Scientist: The target is a cyclophilin-like domain-containing protein from Pseudomonadota, and the binder is a 67-residue minibinder.

Target sequence: MQNAYRRTSLLLLLAGLLYLTQSAMAGDNDRGVAQETLMKIEIIVEGETAIATLFDTPTGRDFASLLPLSLTLEDYDVIERISDLPRRLSTAQAPDGMTPEAGDITYYAPWGNLAVFAEGRAYARSLIPLGKVDSGLPVLQRHGPLAVQIRVAN

Starting binder: MESEEERRRREEYRQFLEQRLKELREKSAELYRRREAAGGANEEAFDAEEAKINRFTLQTLKELRKL

Modelled complex:
């Protein structure tokens, strides 16, 4: 009955592993559900390009159906760059809202506008994710007005 | 029955909307000053900007009423 080393080590390892996994799981929340990718897009500002991913959602597909677009992104404030769209987008199956982060590409349904976030902001109901900037975010963080072209990436 | 998280998010959204209204009032005051300084020039552009501010204000008030 001299497995005390092995049993003691297993108990300490299991307790340590259980603690670490609980800590990791406690830091992970239900918001970690990945959005499926619809496509890559280019956002071109005065010859400089940001690359973004659109999500495969009813709203994201509806936005994609408008491309290519020429828009003026205006500073709503230091955080948001906004533009009207040619029409309102579908909100079918949209989540209740979101807490935006830098690089989020969104649709704010109550105003019917595209909103690109230079920084994070508090939770907003009816703020609907469209996609996320993958690279070139500083191109979009400049002060507006920004003349942009948005198109499907090749 | 509303959960604590739902109540927190509703209050965060209320604060978001109230901040939006404050910002829109500031934009309206700035538009007035710019219109005055232009001495009657660019009236169509100023009218369009004013209409957008008023639209956003109305839409924000409608959202606030739902809370």
């Amino acid at each position: 009955m001299q497995n005390a080393y092995r049993r003691t080590s297993l108990l300490l390892l299991l307790a340590g592993l259980l603690y670490l996994t609980q800590s990791a799981m406690a830091g992970d929340n239900d918001r970690g559900v990945a959005q499926e990718t619809l496509m890559k897009i280019e956002i071109i500002v005065e010859g400089e390009t940001a690359i973004a991913t659109l999500f495969d959602t009813p709203t994201g597909r509806d936005f994609a159906s408008l491309l290519p677009l020429s828009l003026t992104l205006e500073d709503y404030d230091v955080i948001e760059r906004i533009s009207d769209l040619p029409r309102r987008l579908s909100t079918a199956q949209a989540p209740d809202g979101m807490t935006p982060e830098a690089g989020d590409i969104t649709y704010y349904a109550p105003w019917g506008n595209l909103a690109v976030f230079a920084e994070g902001r508090a939770y907003a109901r009816s703020l609907i994710p469209l996609g996320k900037v993958d690279s070139g975010l500083p191109v979009l963080q400049r002060h507006g007005p920004l003349a942009v072209q948005i198109r499907v990436a090749n | 029955m509303e959960s604590e998280e739902e109540r927190r998010r509703r209050e965060e959204y209320r604060q978001f909307l109230e901040q939006r209204l404050k910002e829109l009032r500031e934009k309206s005051a700035e538009l007035y000053r710019r219109r005055e300084a232009a001495g009657g020039a660019n009236e169509e552009a100023f009218d369009a900007e004013e209409a957008k501010i008023n639209r956003f204000t109305l839409q924000t008030l409608k959202e606030l009423r739902k809370l």

Where is the site?

Colleague: It spans the target's strand residues Y76, E80, D84 and Y108, helical P110 and W111, and the R121 to S126 loop. All structures and binding effects here are predictions, not measurements, and may be mistaken. Each round changes the template, the best design so far. Replaced residues are the binder's, and their contact partners are the target's.

Scientist: Round one makes R9->L and R20->E. R9 lies against Y123 near R31, while R20 touches Y76 and W111 and salt-bridges E80. What's the effect on binding?

Colleague: Strongly negative in the prediction, with no reliable placement. Glutamate may repel the target's E80, though the replacements aren't separated.

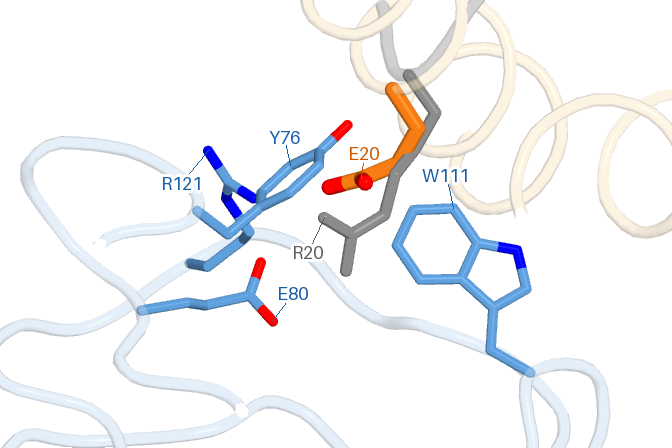
R20->E overlaid on the template pose, with the old side chain gray, the new orange, and target Y76, E80, W111 and R121 blue. Here and below, any dashes link polar atoms that lie close in one sampled model; only those that persist from model to model count as bonds in the text.

Scientist: Next come E12->Q, R20->K and K27->R. E12 grazes Y123, R20 pairs with E80, and K27 hydrogen-bonds to Y76's backbone. Is this a gain-of-binding variant?

Colleague: No, it loses much predicted binding. K20 keeps the E80 bridge and R27 pairs with E74, but the binder shifts, losing its E23 bond to Y76 and F56 contact with I82. Preserving charge apparently isn't enough.

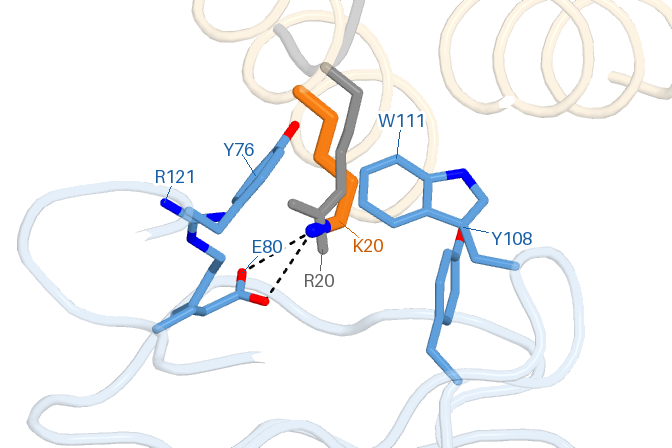
R20->K beside target Y76, E80, Y108, W111 and R121.

Scientist: Does R20->F, at that E80 bridge, strengthen the hold when combined with L67->I, at the tail brushing R125?

Colleague: No, modelled binding gets far weaker, with no dependable pose. Phenylalanine cannot form a salt bridge, which may contribute.

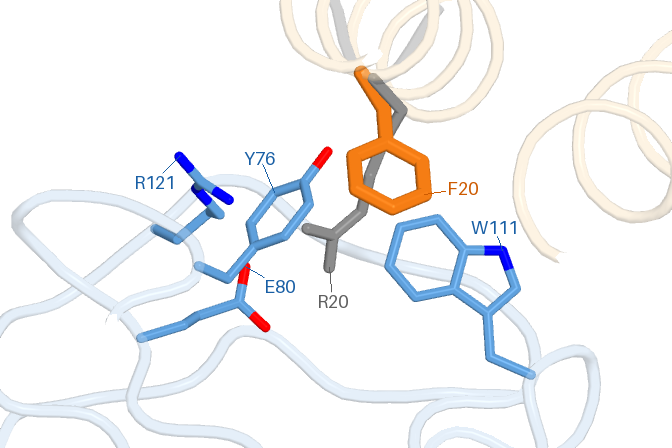
R20->F overlaid on the template pose near target Y76, E80 and W111.

Scientist: R9->G removes the side chain lying on Y123, and L67->Q changes the tail near R125. Describe the binding consequence.

Colleague: A predicted decline. Q67 still grazes R125, but G9 has no lasting contact. Glycine may cost both packing and helix stability.

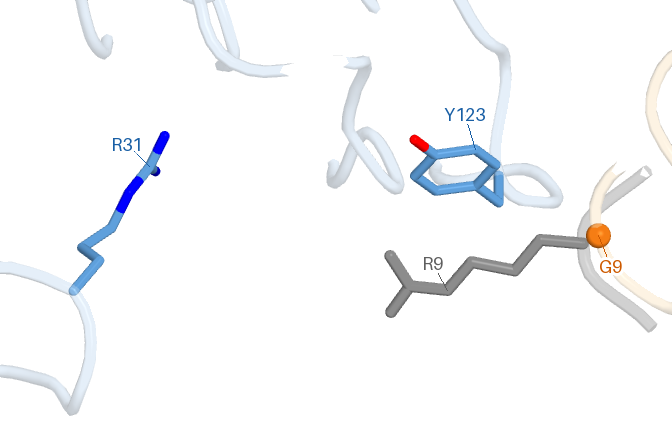
R9->G beside target R31 and Y123.

Scientist: E23 hydrogen-bonds to Y76, and F56 rests against I82 and W111. What effect do E23->A and F56->K have?

Colleague: A very negative one, as computed, leaving the placement uncertain. Alanine cannot keep that bond, and lysine probably suits the hydrophobic patch poorly.

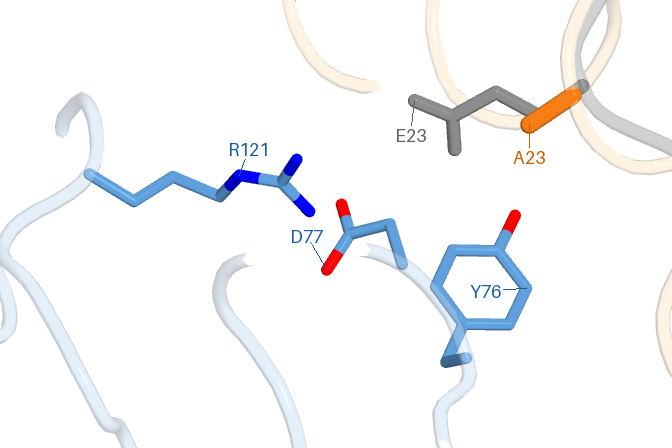
E23->A overlaid on the template pose near target Y76, D77 and R121.

Scientist: R55 pairs with D84, E63 touches P110, and L67 skims R125. Do R55->N, E63->D and L67->F count as a gain?

Colleague: No, predicted binding falls sharply, and no clear pose emerges. Losing the charge pair is one possible cause.

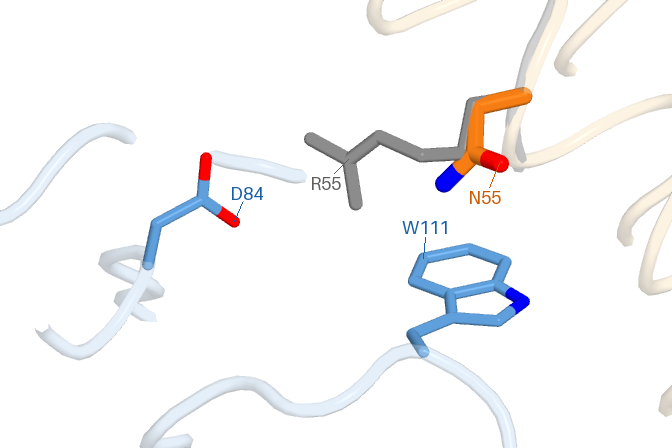
R55->N overlaid on the template pose near target D84 and W111.

Scientist: E12 grazes Y123, Q19 has no stable partner, and F56 contacts I82 and W111. Do E12->Q, Q19->S and F56->Y strengthen the hold?

Colleague: Yes, predicted binding strengthens, and this becomes the template. Q12 settles against Y123 and S19 brushes R121. Y56 keeps the W111 packing, bonds to it through its own backbone, and hydrogen-bonds to D84. The hydroxyl plausibly helps, though this round can't apportion credit.

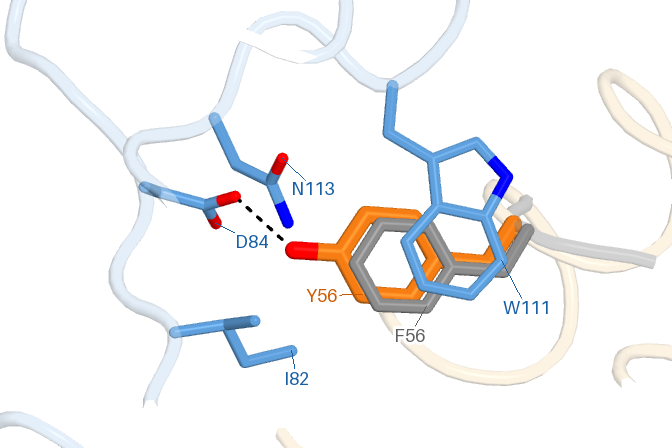
F56->Y beside target I82, D84, W111 and N113.

Scientist: F16 nestles among Y108, R121 and A124, and K27 bonds to the backbones of D75 and Y76. Describe the consequence of F16->Y with K27->Y.

Colleague: A steep predicted decline, without a trustworthy pose. A hydroxyl might crowd position 16, or a ring at 27 might forfeit those backbone bonds.

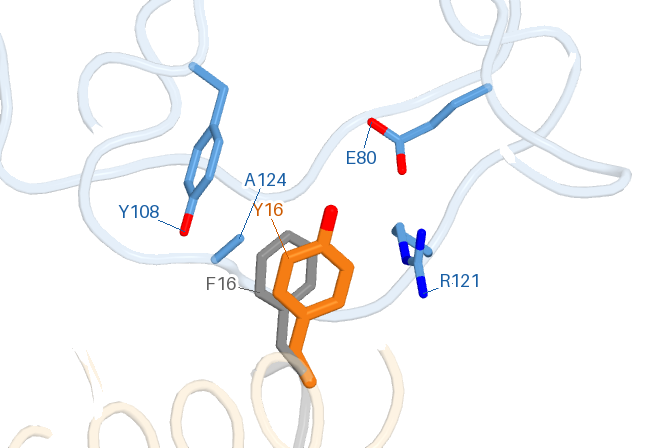
F16->Y overlaid on the template pose near target E80, Y108, R121 and A124.

Scientist: R9 and Q12 both lean on Y123. What's the effect of R9->S with Q12->R?

Colleague: Heavily negative, as modelled. The binder moves, S9 hydrogen-bonds to R125, and R12 finds no steady partner. Packing around the target's Y123 may help position the first helix.

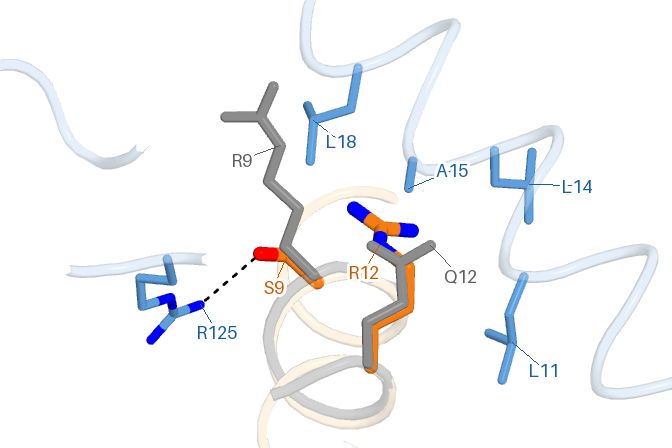
Q12->R and R9->S, with the old binder overlaid on the new pose, and target L11, L14, A15, L18 and R125.

Scientist: K27 lies along Y76, bonding to its backbone and that of D75. Is K27->R alone a gain-of-binding variant?

Colleague: Yes, it gains predicted binding and is carried forward. R27 keeps the D75 bond and Y76 packing and adds a salt bridge to E74, probably through its longer reach. Round two's loss may therefore reflect the accompanying replacements or the earlier template.

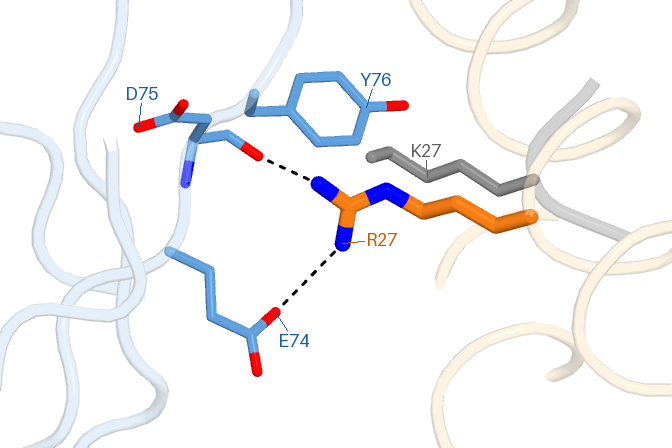
K27->R beside target E74, D75 and Y76.

Scientist: Y13 hydrogen-bonds to Y108 and touches A124 and R125, while T60 bonds to W111. Do Y13->T and T60->S tighten the hold?

Colleague: Yes, computed binding strengthens, and both enter the template. T13 rests against R125 and bonds to its backbone, while S60 retains the W111 bond. Smaller side chains may fit more easily, but either replacement could be responsible.

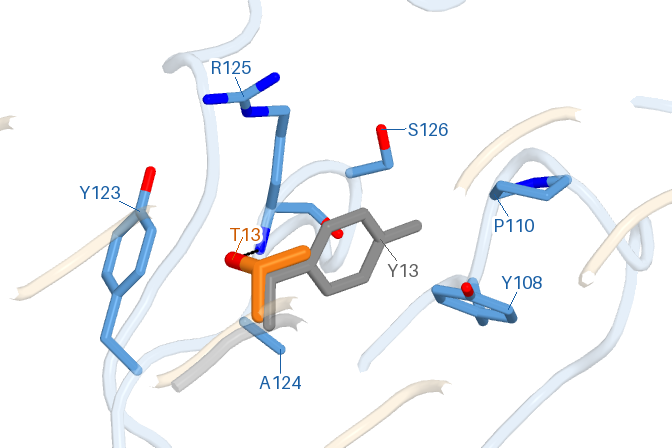
Y13->T beside target Y108, A124 and R125.

Scientist: S19 now bonds to D77, and Y56 engages D84 and W111. Describe the consequence of S19->Q with Y56->N.

Colleague: A large predicted decline, with the placement unresolved. Asparagine lacks a ring to lay against the target's W111, and glutamine may fit poorly beside its D77.

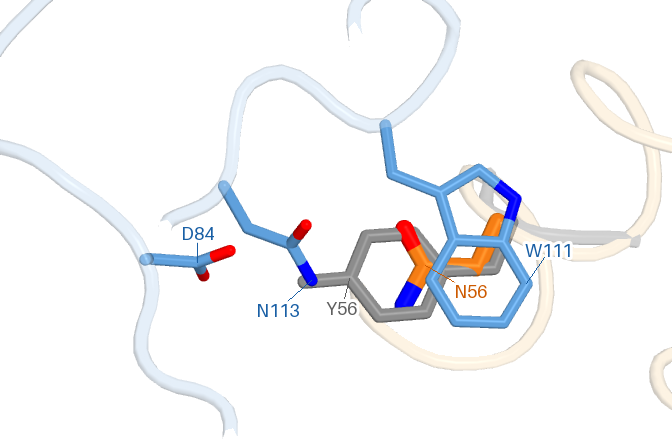
Y56->N overlaid on the template pose near target D84, W111 and N113.

Scientist: Y56->F removes just the hydroxyl that bonds to D84. What's the effect?

Colleague: Strongly negative, by prediction. F56 still touches W111, but both hydrogen bonds disappear, the binder shifts, and its R55 loses the D84 bridge. The hydroxyl appears to anchor the second helix.

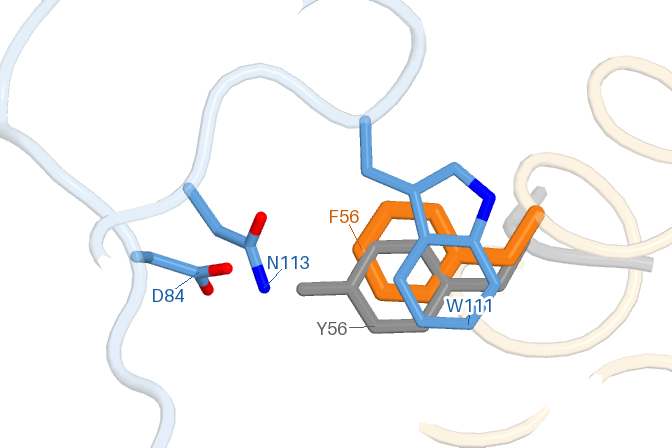
Y56->F beside target D84, W111 and N113.

Scientist: R9 sits against Y123, and F16 against Y108, R121 and A124. Should R9->K with F16->Q be considered a gain?

Colleague: No, expected binding drops greatly, with no convincing pose. Glutamine probably cannot reproduce the ring's packing, though lysine may contribute too.

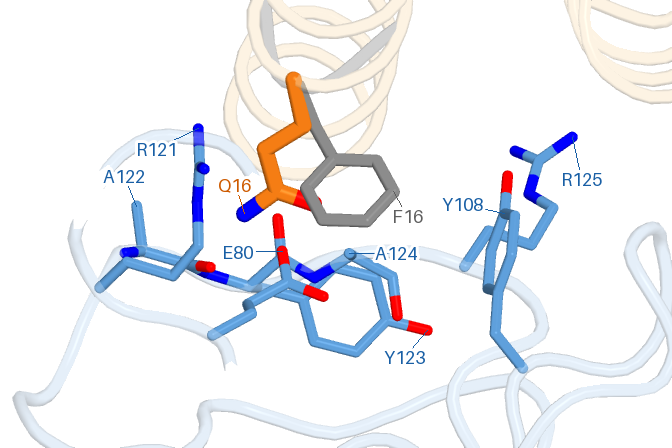
F16->Q overlaid on the template pose near target Y108, R121 and A124.

Scientist: R9->V, R55->L and E63->Q replace residues contacting Y123, D84 and P110, respectively. Do they strengthen the hold?

Colleague: No, predicted binding is much weaker and the pose is uncertain. Leucine cannot keep the D84 salt bridge, which may be part of the cost.

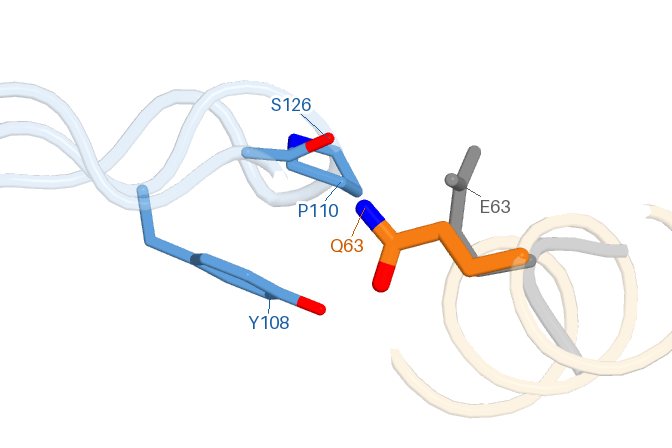
E63->Q overlaid on the template pose near target Y108, P110 and S126.

Scientist: Describe the consequence of R9->V alone, at that Y123 contact.

Colleague: A large computed decline. V9 still touches Y123, but the binder loses Q12's packing there, T13's bond to R125, and K52's bridge to D84. Valine is a poorer helix former than arginine and may disturb the fit, but the local contact doesn't explain those wider losses.

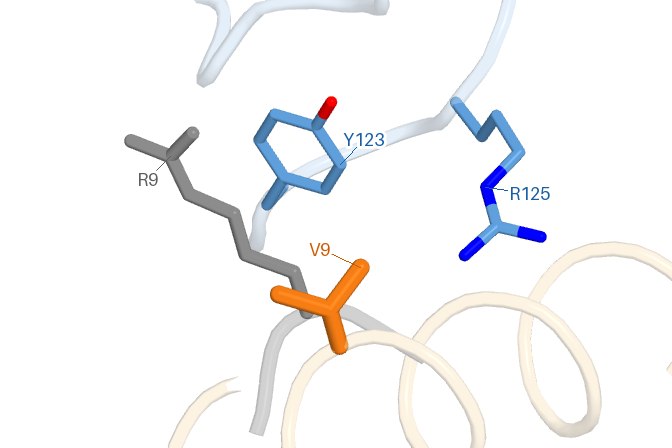
R9->V beside target Y123 and R125.

Scientist: Which design is best overall?

Colleague: The template from round eleven, carrying E12->Q, Y13->T, Q19->S, K27->R, F56->Y and T60->S. It is predicted to bind far better than the start, with a confidently modelled interface.

Its sequence: MESEEERRRREQTRQFLESRLKELRERSAELYRRREAAGGANEEAFDAEEAKINRYTLQSLKELRKL

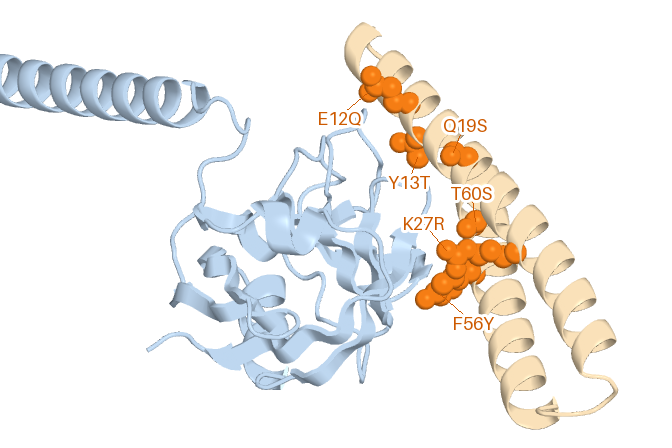
The final complex, with the target pale blue, the binder pale orange, and side chains differing from the start as orange spheres.

Scientist: What does this target want from a binder?

Colleague: On the binder's first helix, the predictions favor R9 and Q12 against the target's Y123, F16 among its Y108, R121 and A124, and R20 paired with its E80. Arginine also suits position 27, beside the target's D75 and Y76, although the E74 bridge is absent from the final model.

On the second helix, they favor tyrosine at 56, with its ring on the target's W111 and its hydroxyl on D84, which also pairs with the binder's K52 and R55. Small hydroxyl-bearing residues at 13, 19 and 60 supply hydrogen bonds, though none is tested alone.

They most directly disfavor valine at 9 and removing the hydroxyl at 56. Replacing the binder's F16, R20 or R55 also looks risky, but that evidence comes only from combined replacements.